Mutational analysis of a minibinder against ribosomal protein bS16

The target is the bacterial small ribosomal subunit protein bS16.

Target sequence: MATVVRLTRIGRTKRPFYRIVVTDSRKRRDGGFIETIGHYNPMVEPEVIKFDAERLAYWKSVGAKLSDRVAKITSK

Starting binder sequence: GEEEYEGWEFSYIMFTYYEGYLYVAAIRESEDPNEDNEPVPLAEISKEEAKKMTKEEILEIAKKSKLGRRVVDDPNVPVVIEKEDDEENQ

Predicted complex (target, then binder):
């Protein structure tokens, strides 16, 4: 329930690039980061959306919440 | 300045190679799980120079800012290093 799949923006301000990451807020003392399952690059043509569908499906099956943006990009 | 980040909690520092640079950023996670995680950049180092440096040397560059020093020295903020296929061709 505390596990979230969301985007982390990286790169230069004018050239955003995203990692799709899984974090667990209940592990605050250890940072809460679990894994990176993919990336999203809106700044290239064609735009790049890559992710590990098996890992995403697993996290969904255990009740992880996907941010609206992750849900959108992974449903294409 | 540094007052803009006072009270902010950071979850991890991320090393990421992208388009010829190594990006070092402190990653803040919002309590709203629907928001993206936003970076606060600590360092941008050319890939060519970064390949000649140790992790510790890279972190010393990140520590040149007050925020960087705070987050790098924070034991609750791990460093996450992402590998690229061509990060180390040897």
């Amino acid at each position: 329930m505390a596990t979230v799949v969301r985007l982390t923006r990286i790169g230069r301000t004018k050239r955003p690039f995203y990692r799709i990451v899984v974090t667990d807020s209940r592990k605050r003392r250890d940072g809460g980061f679990i894994e990176t399952i993919g990336h999203y690059n809106p700044m290239v043509e064609p735009e790049v959306i890559k992710f590990d569908a098996e890992r995403l499906a697993y996290w969904k099956s255990v009740g992880a919440k996907l941010s609206d943006r992750v849900a959108k990009i992974t449903s294409k | 300045g540094e007052e803009e980040y006072e009270g902010w909690e950071f979850s991890y520092i991320m090393f990421t190679y992208y388009e010829g640079y190594l990006y070092v950023a402190a990653i803040r996670e919002s309590e709203d799980p629907n928001e993206d995680n936003e970076p606060v950049p600590l360092a941008e180092i050319s890939k060519e120079e970064a390949k000649k440096m140790t992790k510790e040397e890279i972190l010393e560059i990140a520590k040149k800012s007050k925020l960087g020093r705070r987050v790098v020295d924070d034991p609750n903020v791990p460093v996450v290093i992402e590998k690229e296929d061509d990060e180390e061709n040897q």

All structures and binding effects described here are predicted by computation rather than measured in the laboratory.

1. E19D/P33E leaves predicted binding essentially unchanged from the starting binder, which is the first baseline. In one loop, E33 keeps proline's contact with target V4 and adds a hydrogen bond to target S25 and a salt bridge to target K65. In another, the shorter D19 loses the salt bridge to target R15, while binder E29 loses its hydrogen bond to target T23. Gains and losses may cancel, and neither mutation is kept.

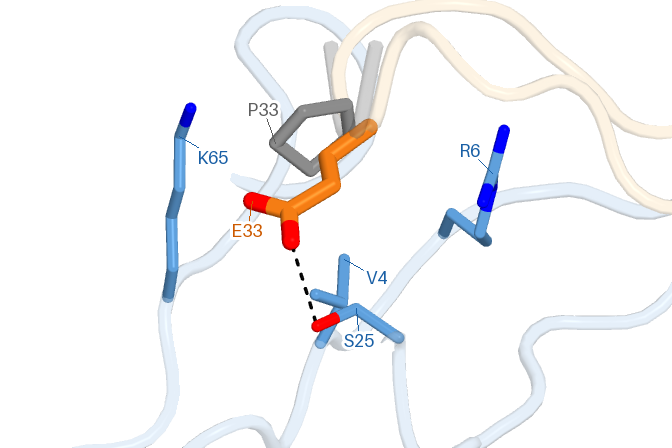
P33E is shown with target V4, R6, S25 and K65, with the old side chain gray, the new one orange and target residues blue. Only one of the repeated predictions is pictured each time, with dashes for its possible hydrogen bonds; the discussion ignores those that don't recur across predictions.

2. Y18F/N34D ranks about level with the baseline and is set aside. On the first strand, F18 lies against target F17 as tyrosine does. Loop residue D34 gains a salt bridge to target K65 but puts a negative charge beside target D68, so repulsion may offset the attraction.

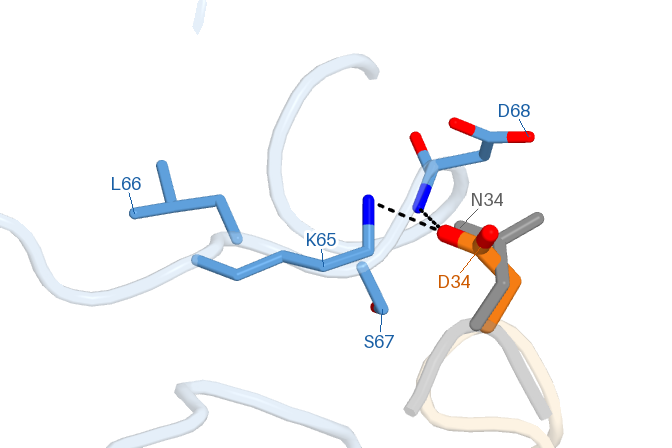
N34D is shown with target K65, L66, S67 and D68.

3. With N76E, predicted binding is unchanged, and the baseline stands. The longer loop side chain rests against target R29, which asparagine only grazes, but forms no salt bridge. Binder P78 meanwhile loses contact with target G31.

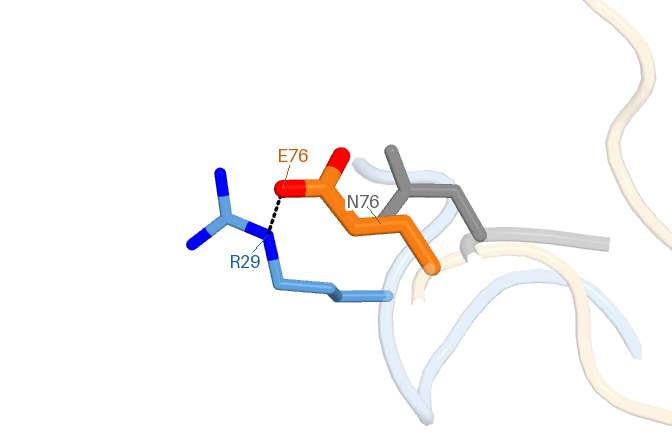
N76E is shown beside target R29.

4. Y17F/E19D performs much like the baseline in silico and is not retained. Either ring at first-strand position 17 only brushes target R19, suggesting that the hydroxyl contributes little. Here D19 preserves the salt bridge to target R15.

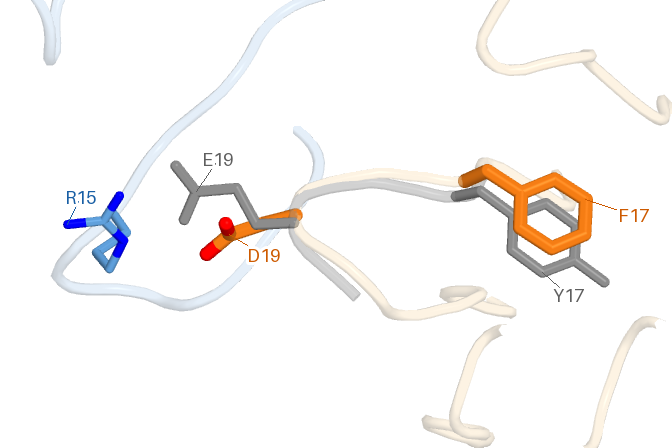
E19D and Y17F are shown with target R15.

5. Y23L is predicted to bind about equally well and is not adopted. This second-strand position trades a contact with target G11 for one with target I10, a reasonable nonpolar partner for leucine. The aromatic ring appears dispensable.

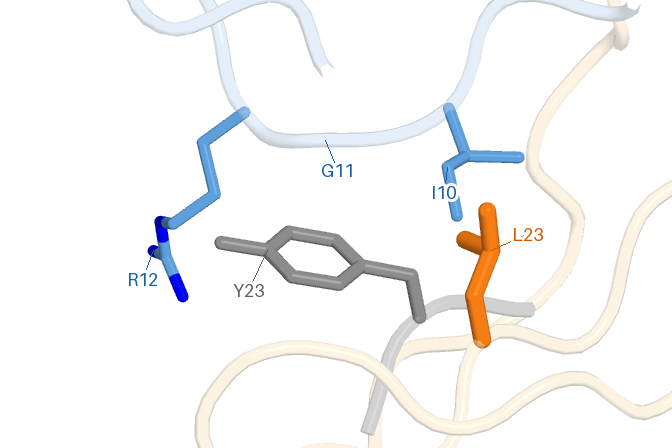
Y23L is shown with target I10, G11 and R12.

6. Y23L/S30F/D32L ranks lower and is discarded. The complex cannot be modelled reliably, so contacts offer no explanation. Since Y23L alone is tolerated, suspicion falls on the loop mutations. In the baseline, binder S30 and D32 hydrogen-bond to target R6 through their backbones, and bulky hydrophobic replacements may disturb that loop's shape.

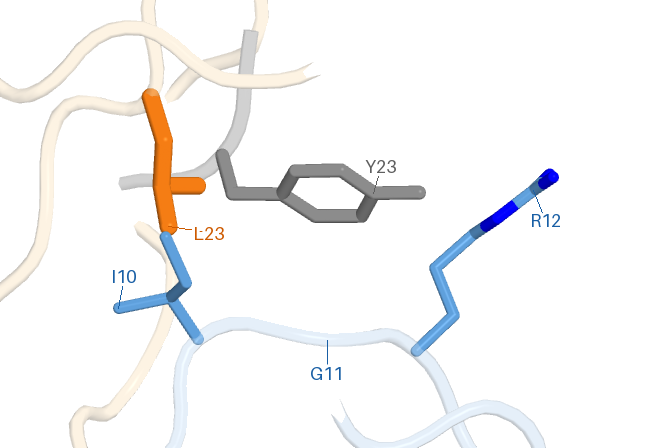
The Y23L mutation is drawn with target I10, G11 and R12.

7. Y18F alone makes no appreciable difference to predicted binding, and tyrosine stays. Both rings sit against target F17, a contact that evidently does not need the hydroxyl.

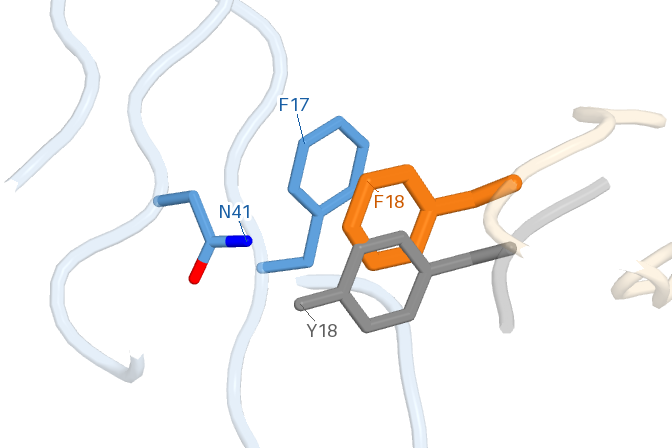
Y18F is shown with target F17 and N41.

8. E82A/D85K is predicted to bind better and becomes the baseline. Alanine gives up the loop's salt bridge from position 82 to target R19, while loop position 85 has no persistent target contact before or after. The first strand gains contacts: binder Y12 meets target G31, M14 meets target T8, and T16 hydrogen-bonds to target R19. Although binder I27 and N37 each lose a contact, the binder may settle more favorably overall. Neither mutation can be credited alone.

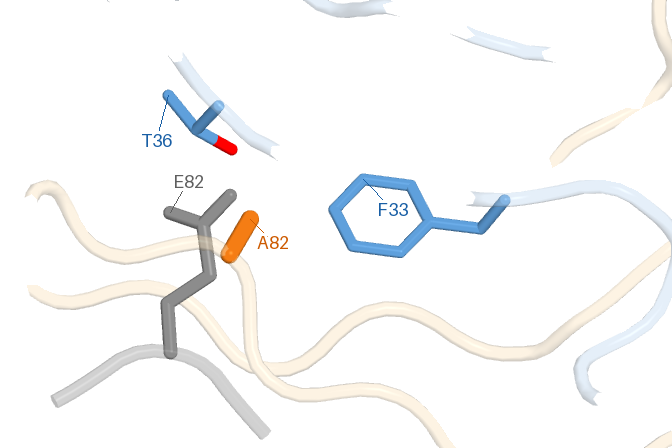
E82A is shown with target F33 and T36, with the old binder superimposed on the new pose.

9. Y23H/E29R/E84Y underperforms the new baseline in silico and is dropped. H23 largely withdraws from target G11 and R12. Reversing the charge at loop position 29 removes a salt bridge to target R6 and contact with target T23. Loop residue Y84 lies along target I37, G38 and H39 but forfeits glutamate's salt bridges to target R19 and K50. The lost charge pairs are a plausible cause.

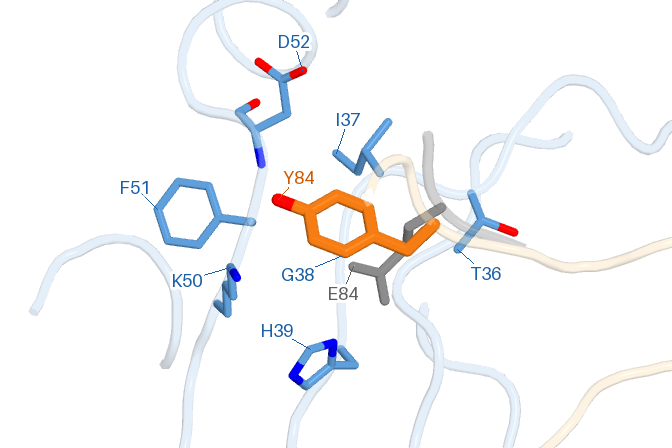
E84Y is shown with target T36, I37, G38, H39, K50, F51 and D52.

10. E35F/A82S sharply reduces predicted binding and is rejected. No dependable model of the complex emerges, leaving the cause uncertain. In the baseline, A82 hardly reaches the target, whereas the backbone of E35 hydrogen-bonds to target R6. Phenylalanine may unsettle the loop mutated in design 6, though an effect of serine cannot be excluded.

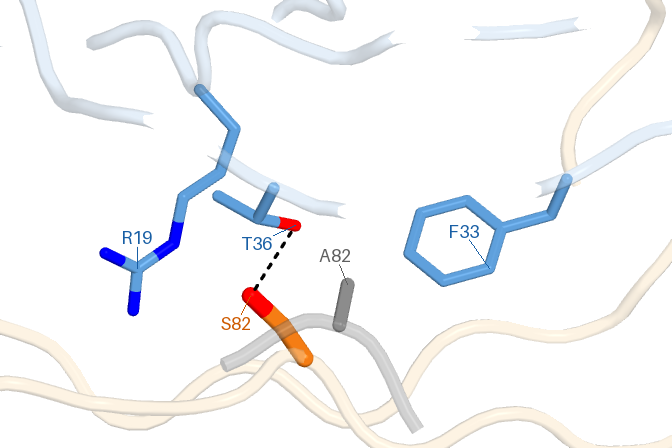
A82S is shown with target R19, F33 and T36.

11. Y23H alone ranks alongside the baseline, which is retained. The smaller, more polar ring gives up most contact with target G11 and R12 at no evident cost. The decline in design 9 therefore probably involves E29R, E84Y or the combination.

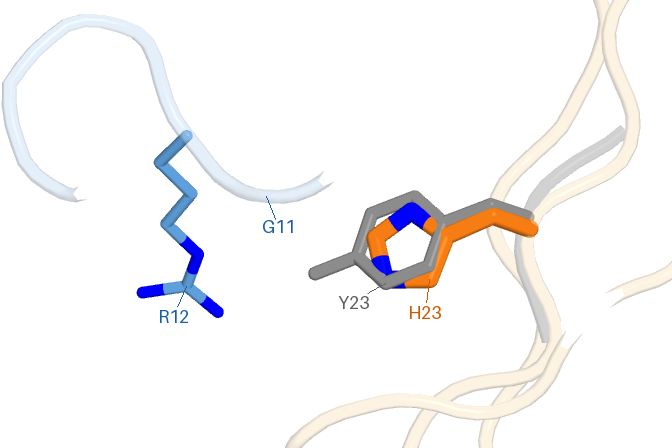
Y23H is shown with target G11 and R12.

12. A82D is predicted to bind worse, so the baseline stands. Aspartate restores a salt bridge to target R19 and touches target T36, but binder Y12 and M14 lose the contacts gained in design 8. An acid here may, in this background, pull the binder back toward its earlier seating. An added salt bridge need not be a net gain.

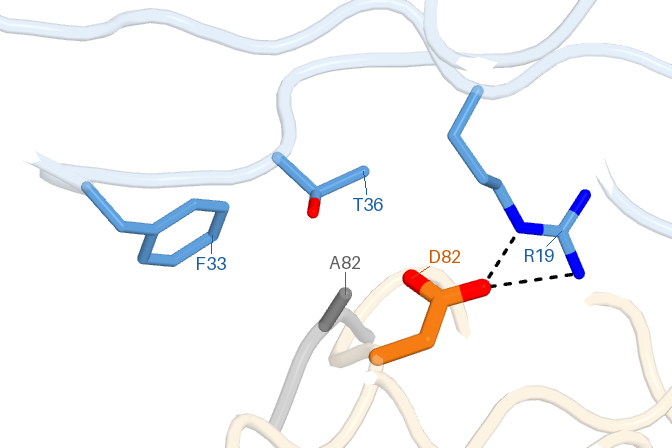
A82D is shown with target R19, F33 and T36.

13. E19R/N37Q/E84A ranks far lower and is discarded. Binder R19 brings a positive charge close to target R15, and A84 loses glutamate's salt bridges to target R19 and K50 and its hydrogen bonds to target H39. On the third strand, Q37 preserves backbone pairing with target L7 and R9, although binder S30 loses its bond to target R6. Repulsion and lost anchoring could both contribute.

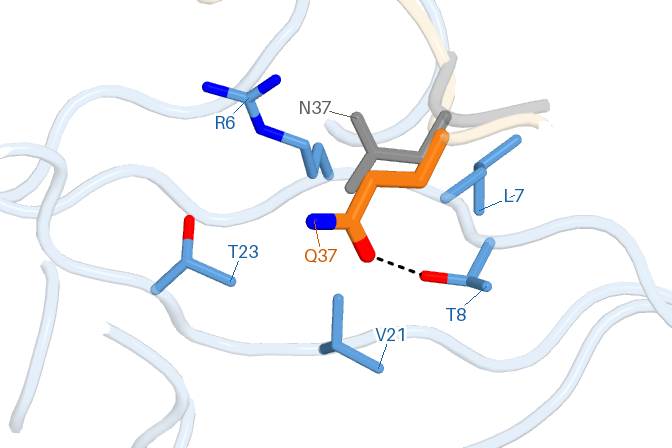
N37Q is shown with target R6, L7, T8, V21 and T23.

14. With S11A/Y18S, predicted binding is reduced, and neither first-strand mutation is kept. A11 makes closer contact with target G31, while S18 still touches target F17 but no longer reaches target I10. Because phenylalanine is tolerated at position 18, loss of the ring is a likely, though unisolated, cause.

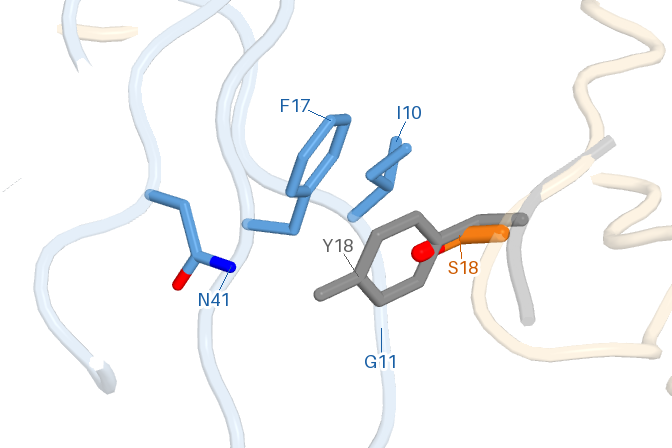
Y18S is shown with target I10, G11, F17 and N41.

15. P39S outperforms the baseline in silico and is carried forward. Proline on the third strand merely rests against target R9, whereas serine hydrogen-bonds to that residue's backbone. Proline lacks an amide hydrogen and restricts the chain, so replacing it probably lets the binder and target strands pair more fully.

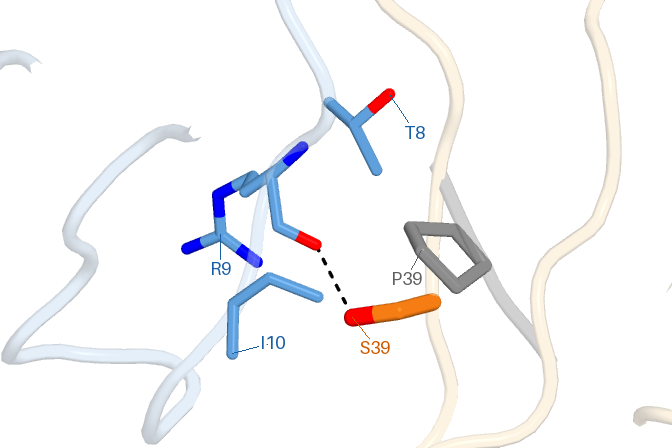
P39S is shown with target T8, R9 and I10.

16. S39G leaves predicted binding about the same, and serine remains. Glycine has no side chain yet still bonds to target R9, backbone to backbone. This suggests that the preceding gain owes more to removing proline than to adding a hydroxyl.

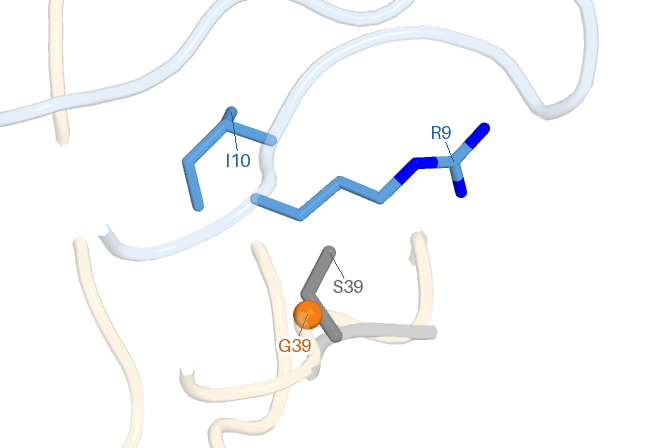
S39G is shown with target R9 and I10.

17. Y23V/P78N ranks level with the baseline and is not adopted. Valine only skims target I10, where tyrosine covers target I10, G11 and F17. Loop residue N78 replaces a marginal contact with target G31 by a hydrogen bond to target D30. Compensation is possible, but position 23 has already tolerated smaller side chains.

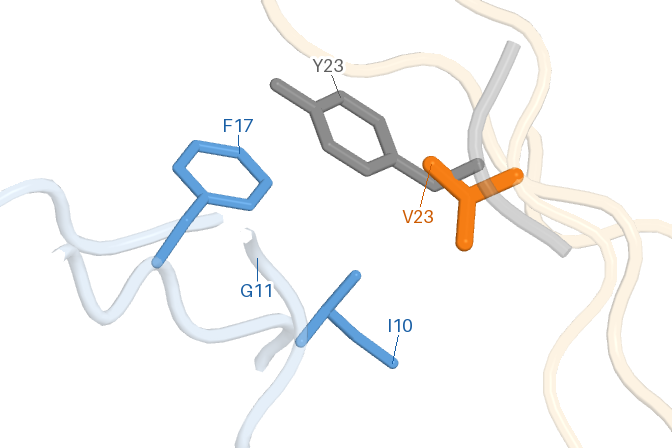
Y23V is shown with target I10, G11 and F17.

18. Y12W/A82D/E84Y is predicted to bind far better and becomes the baseline. On the first strand, tryptophan keeps tyrosine's contact with target F33 and extends its larger ring to target V21 and T23. D82 forms a salt bridge with target R19 and a hydrogen bond with target T36. Y84 spreads over target R19 and T36 through H39, hydrogen-bonding to the histidine. Since A82D ranks lower beside E84, aspartate may be better accommodated once a second acid no longer competes for target R19. E84Y also appears in a lower-ranked design and Y12W is never tested alone, so the gain belongs to the combination.

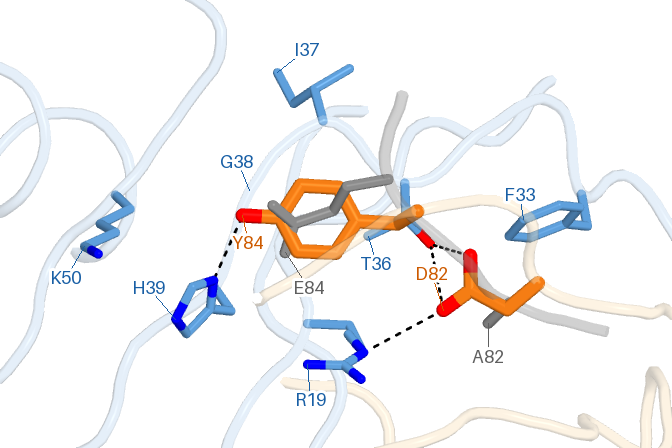
E84Y and A82D are shown with target R19, F33, T36, I37, G38, H39 and K50.

Design 18 is the best overall and is predicted to bind far better than the starting binder, from which it differs by Y12W/P39S/E82D/E84Y/D85K.

Final binder sequence: GEEEYEGWEFSWIMFTYYEGYLYVAAIRESEDPNEDNESVPLAEISKEEAKKMTKEEILEIAKKSKLGRRVVDDPNVPVVIDKYKDEENQ

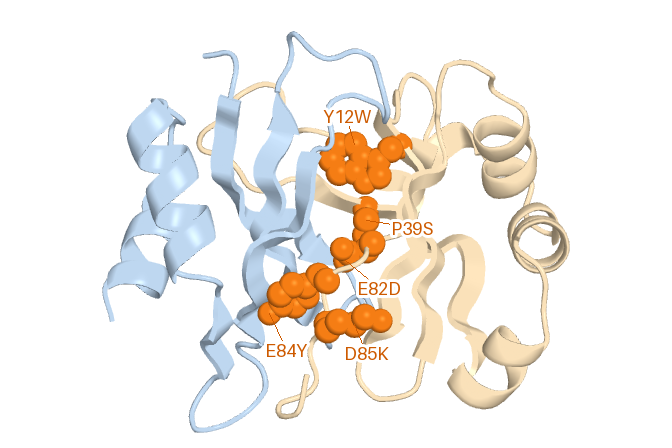
The final complex is shown with the target pale blue, the binder pale orange and the side chains that differ from the start as orange spheres.

Against bS16, the predictions favor a binder that pairs its third strand with the target backbone at L7 and R9, using N37 and a small residue such as serine or glycine at position 39. They also favor a polar preceding loop, in which the backbones of binder S30, D32 and E35 hold target R6. Aromatic side chains supply broad contact: binder W12 against target V21, T23 and F33, tyrosine or phenylalanine at position 18 against target F17, and Y84 along target T36 to H39. Acids at binder positions 29, 36, 44 and 82 meet target R6, R69, R12 and R19, respectively, although W12, D82 and Y84 are supported only as a set. Binder position 23 accepts varied side chains.

The predictions disfavor proline at binder position 39 and aspartate at 82 alongside E84. Less certainly, because these mutations come in groups, they also disfavor bulky hydrophobic residues at 30, 32 and 35, arginine at 19 or 29 facing this basic surface, and small side chains at 18 or 84.